Side-chain preferences of a minibinder against a Curtobacterium 3-hydroxyacyl-CoA dehydrogenase

The target, a 3-hydroxyacyl-CoA dehydrogenase from an unclassified Curtobacterium (possibly one domain of it), had the sequence: MAEEARRIDDAEPMGDVPRLSAVPPPTDVEDTARALGLCVAEILTGSREVDSIARWITDEMHRHLQQRAAVAARARQLGSRSRGRALLRVGSVIVCRPADGVAEATVVVHTRSHARAVAMRLEERQGRWRATAVGVL

The starting design, a 71-residue minibinder, had the sequence: NKIEELDEKQAKIAKEALKLAKERSDKVREEFEELGLSEDDLTKLHFKIFVKLAKEILKENGLEVDDNFNV

The site centered on the target's β-strands. The binder's first helix lay against target C96 and T106, while its second ran from target P98 and A99, across E104, A119 and R121, to L137. The binder ended in a loop that reached target H64, L65 and R68. All structures and binding effects described here came from computation rather than measurement.

The interface after L6I/K22G/F47Q was predicted to be far less stable, and the variant had no reliable docked position. In the parent sequence, the second-helix residue F47 had rested on target E104, A119, M120, R121, A133 and V134. On the first helix, K22 had lain against target C96 and L6 had grazed target S113. A polar glutamine in place of the ring and a helix-weakening glycine were both plausible liabilities, but their effects could not be separated.

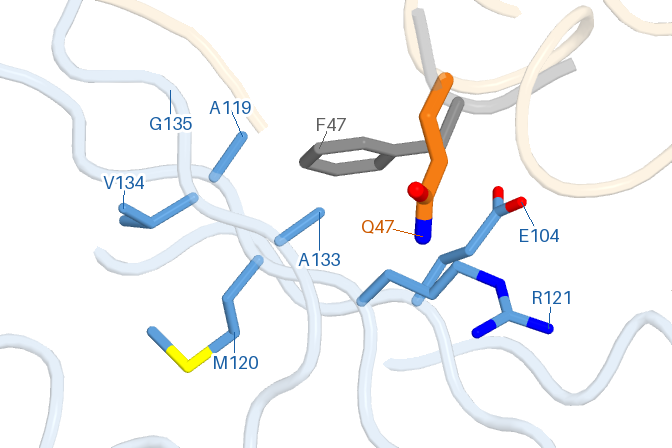
F47Q laid onto the earlier design's pose near target E104, A119 and R121, with the old side chain gray, the new one orange and target residues blue. Only one of the repeated predictions is pictured each time, with dashes for its possible hydrogen bonds; only those that persist from model to model count as bonds in the text.

Computationally, the binder carrying L6H/F47I/F50N bound much less favorably than the parent sequence, again without a dependable pose. Binder F50, one turn from F47, had covered target A119. Exchanging both rings for a branched isoleucine and a polar asparagine probably removed much of the second helix's nonpolar face, although L6H may also have contributed.

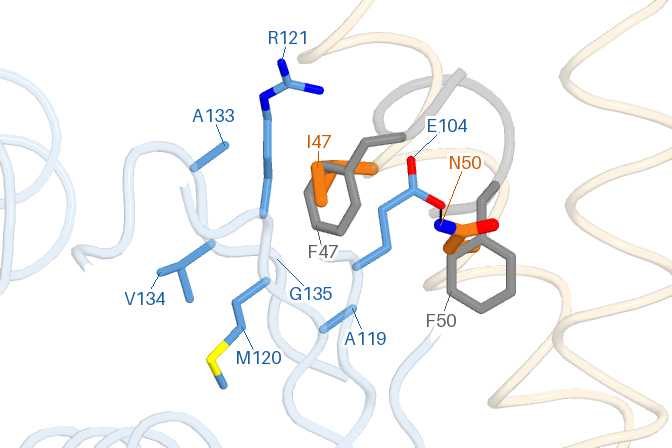
F47I and F50N beside target E104, A119 to R121 and A133 to G135.

Following R29H, the target was predicted to be bound about as well as before. The first-helix arginine had donated a hydrogen bond to the backbone of target P98, whereas the shorter histidine made no lasting contact. The backbone of binder F47 meanwhile gained a hydrogen bond to target E104. The arginine appeared dispensable, and the parent sequence was kept.

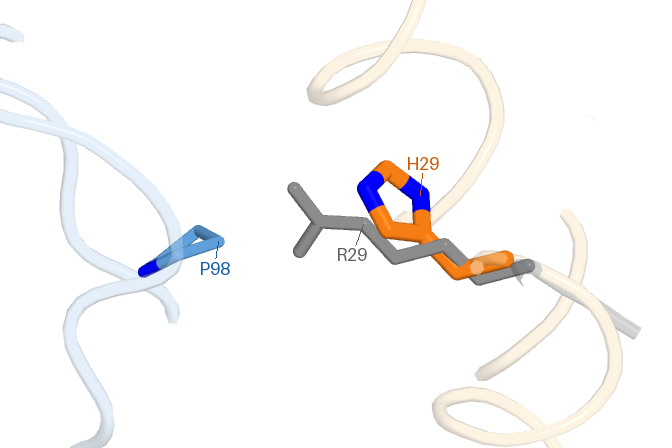
R29H beside target P98.

When K44N/F47Y/D66Y was modeled, the complex was strongly destabilized and no credible pose emerged. Binder K44 had lain along target R121, and D66, in the binder's loop, had formed a salt bridge with target R68 and touched V136. Tyrosine preserved the ring at position 47 but added a hydroxyl, which can be costly to bury. With the salt-bridging aspartate and the lysine also gone, the cause remained open.

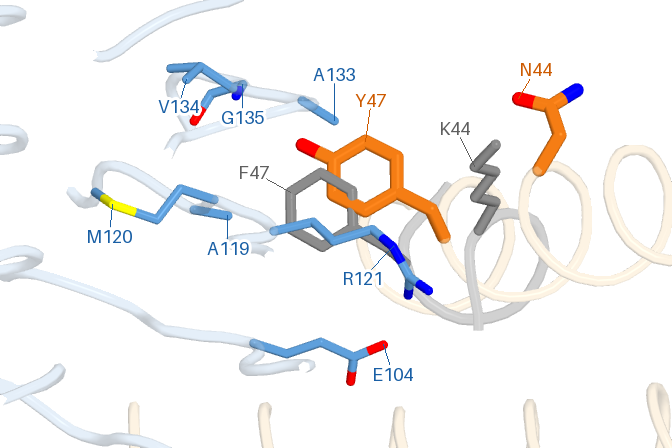
F47Y and K44N near target E104, A119, R121 and V134.

The variant L6F/L18K/V65L was predicted to bind more loosely than the parent sequence, and its placement was uncertain. Binder L6 and V65 had been marginal contacts, the latter with target R116 and L137, whereas L18 had sat against target T106. A charge on that nonpolar face of the first helix was a reasonable suspect, though it was not tested alone.

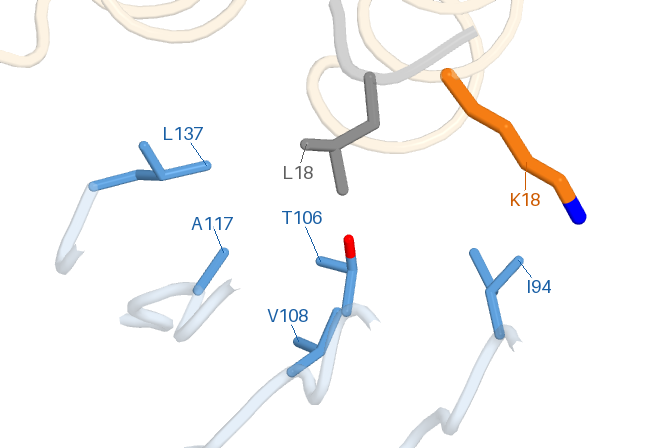
L18K laid onto the earlier design's pose near target I94, T106 and V108.

The interface after F47L alone was computed to be less stable, with no well-defined pose. Leucine kept the hydrophobic character but lacked the broad, flat ring that had spanned the target's strands from E104 to V134. This suggested that size and shape mattered here as well as hydrophobicity.

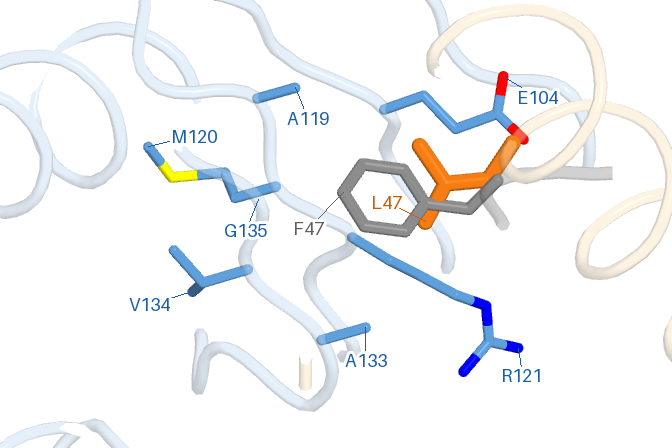
F47L against target E104, A119, M120, R121, A133 and V134.

Computationally, the binder carrying K44E bound unfavorably compared with the parent sequence and could not be placed reliably. Glutamate might have been expected to pair with target R121, against which the lysine had rested. However, binder D40 already formed that salt bridge and lay near target E123, so another carboxylate may have crowded the region with negative charge while offering a shorter chain for packing.

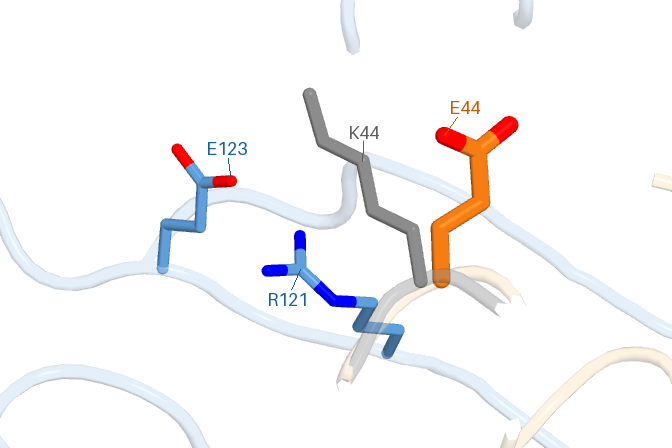
K44E laid onto the earlier design's pose near target R121 and E123.

Following I3V/F47L/V71Y, the target was predicted to be bound less well, and the pose was again unresolved. Binder I3 had made no persistent contact, and the binder's terminal V71 had lain on target A133 and V134. F47L had been unfavorable by itself, so the result showed only that the other mutations did not rescue it.

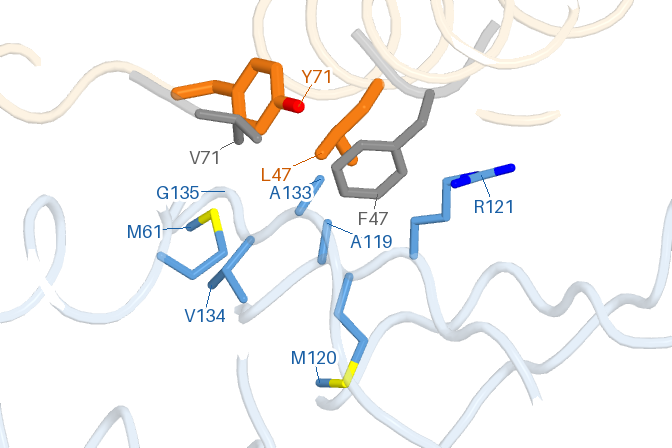
F47L and V71Y near target M61, A119, R121, A133 and V134.

When N70P was modeled, the complex was stabilized. The backbone of this loop asparagine had hydrogen-bonded to target H64, whereas proline only brushed target V134. The contacts therefore did not explain the gain, although proline restricts the backbone and may have lowered the cost of ordering the binder's tail. This variant became the parent sequence.

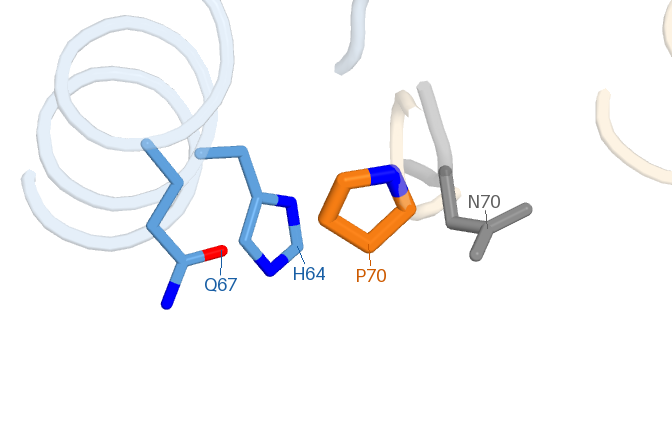
N70P near target H64 and Q67.

The variant D7S was predicted to bind far more tightly than the parent sequence. Near the start of the first helix, the aspartate had both pressed against and hydrogen-bonded to target H110, and serine kept the hydrogen bond. A small, neutral hydroxyl may have been easier to bury beside this target loop than a carboxylate, though the contacts alone did not account for so large an effect. D7S was carried forward.

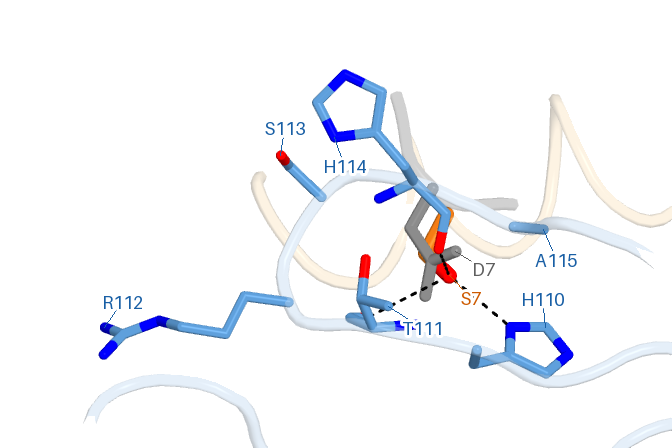
D7S beside target H110 to A115.

The interface after T43W was much less stable in the model. This second-helix threonine had fitted against target P98 and V102 and hydrogen-bonded to R121. Tryptophan touched P98 and R121 but gave up V102 and the hydrogen bond. Binder P70 gained a contact with target H64, but binder K44, F47 and V51 lost theirs with target R121, E104 and G135, respectively, as though the bulky indole had wedged the helix away from the strands.

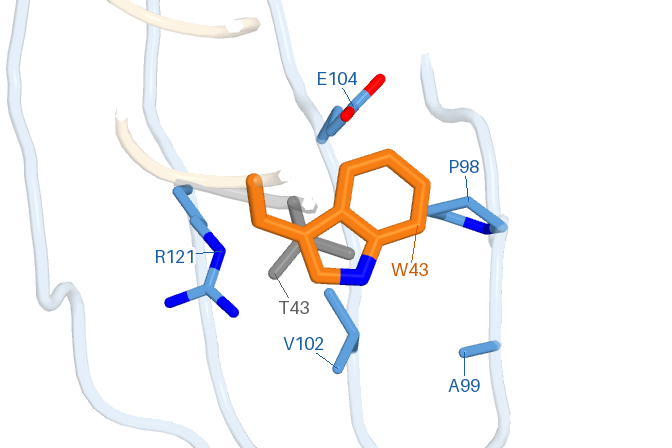
T43W among target P98, A99, V102, E104 and R121.

Computationally, the binder carrying R29S/K55E/F69W bound favorably compared with the parent sequence. Binder position 29 made no stable contact before or after, and position 55 stayed against target L137. The loop, by contrast, rearranged. F69 had lain on target H64, L65, R68 and V134 to V136, while W69 settled among A41, L44, T45, V109, R116, V118 and V136. Binder D67 took over the salt bridge to target R68 from D66, and binder V65 came to rest on target L137. The fit of the indole in this largely nonpolar pocket was the likeliest explanation, although F69W was not isolated. All three mutations were retained.

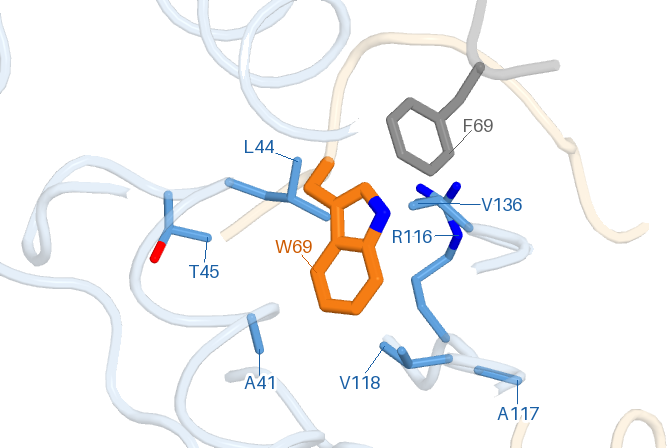
F69W, with the old binder laid onto the new pose, among target A41, L44, T45, R116, V118 and V136.

Following E39V/L58K/D67H, the target was expected to be bound less well than by the parent sequence. Valine at binder position 39 kept only a slight contact with target A99. K58 still lay on target L137 and hydrogen-bonded to its backbone, but brought a positive charge close to target R116. H67 gave up the aspartate's salt bridge to target R68 and its packing on target V71. The first helix also shifted, gaining contacts with target T106, V108 and H110 while binder S7 left target S113 and H114. Poorer charge matching may have contributed, but no single mutation could be blamed.

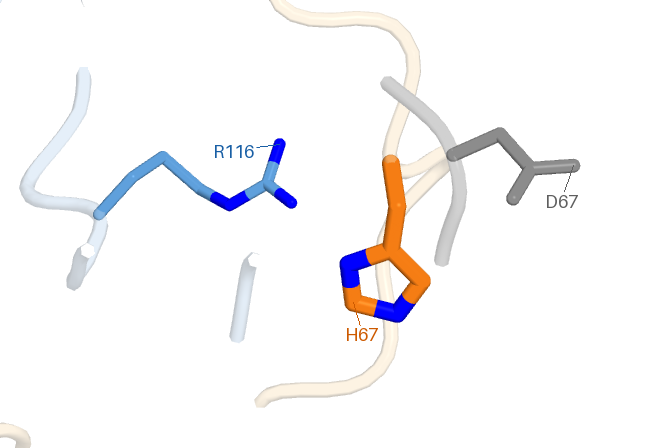
D67H, with the old binder laid onto the new pose, near target R116.

When S7D/D40E/D67E was modeled, the complex was destabilized. The restored aspartate formed a salt bridge with target R89, but lost the serine's hydrogen bonds to target H110 and the H114 backbone. Binder E40 lost the salt bridge to target R121 while remaining near the like-charged E123, and binder E67 held target R68 only through a backbone hydrogen bond. The outcome agreed with the earlier preference for serine, although the longer acidic side chains may have shared the cost.

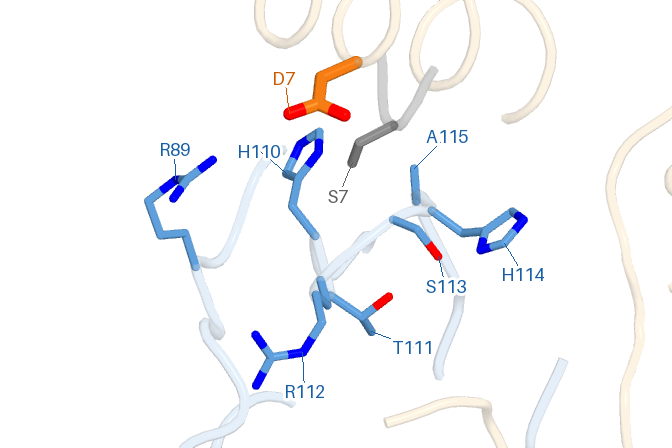
S7D near target R89 and H110 to A115.

The variant L6E/S29Y/N68E was predicted to bind more tightly than the parent sequence. Binder E6, like the leucine, only skimmed target S113, and Y29 stayed clear of the target. In the loop, N68 had touched target A75 and made a backbone hydrogen bond to R116, whereas E68 lay against target R76, a plausible charge match although no salt bridge was seen. Binder S7, Q10 and F47 gained hydrogen bonds to target T111, R116 and E104, respectively, while binder D66 and D67 lost their salt bridges. The gain could not be assigned to one mutation, and all three were carried forward.

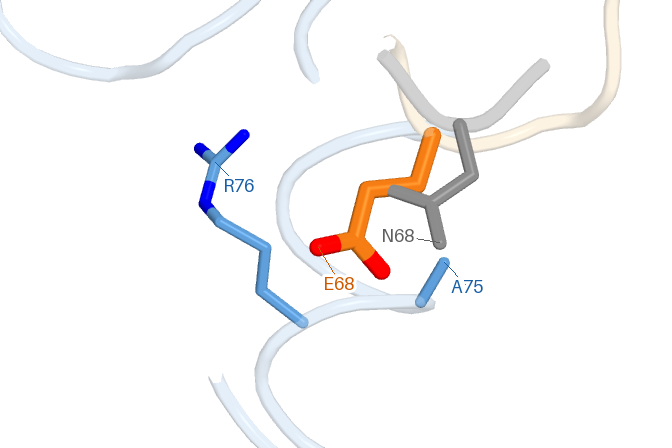
N68E beside target A75 and R76.

The interface after P70K was predicted to be less stable. The proline now rested on target H114 and R116, whereas lysine scarcely reached R116. Binder Q10 and L63 also lost their contacts with that arginine, and F47 lost its backbone hydrogen bond to target E104. As with the original asparagine, greater flexibility may have left the tail less well ordered, and a positive charge probably suited the neighboring arginine poorly. The proline was kept.

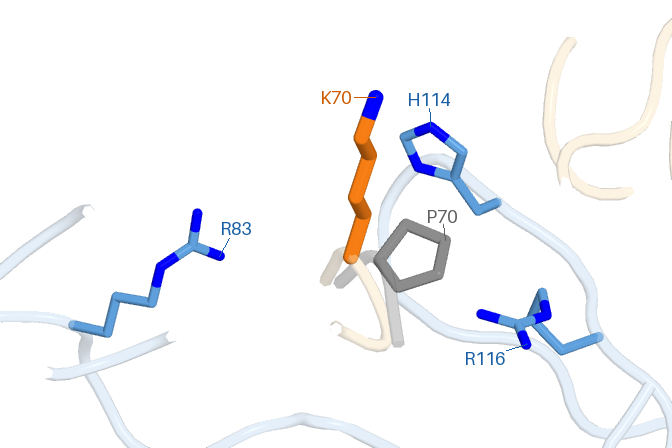
P70K near target R83, H114 and R116.

The best design combined L6E/D7S/R29Y/K55E/N68E/F69W/N70P. It had a confidently modeled interface and was predicted to bind far better than the starting design. Its sequence was: NKIEEESEKQAKIAKEALKLAKERSDKVYEEFEELGLSEDDLTKLHFKIFVKLAEEILKENGLEVDDEWPV

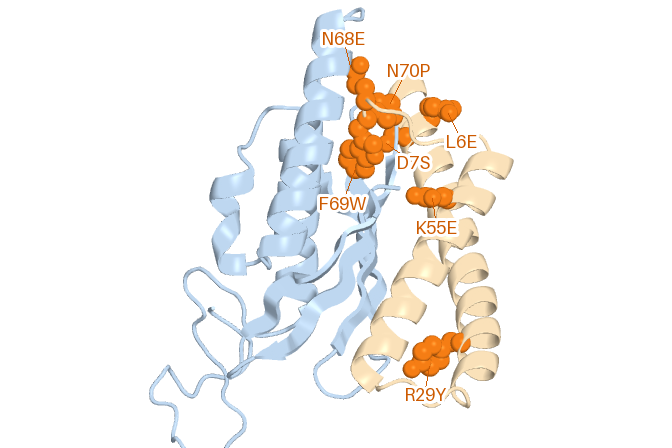
The final complex, with the target pale blue, the binder pale orange and side chains that differ from the start as orange spheres.

Overall, the predictions favored a binder that gripped the target's strands with its second helix and was secured at both ends. That helix called for phenylalanine at position 47 over target A119 to R121, a compact threonine at 43 beside target V102, and lysine rather than glutamate at 44. At the ends, the clearest preferences were a small, neutral serine at position 7 against the target's H110 loop and a rigid proline at 70. Tryptophan at 69, in the pocket around target L44 and V118, was supported only in combination, as was keeping L18, D40, F50, L58 and D67. Position 29 appeared tolerant. The predictions argued against replacing the ring at 47, adding bulk at 43, placing an acid at 7 or 44 and, more tentatively, bringing lysine close to target R116.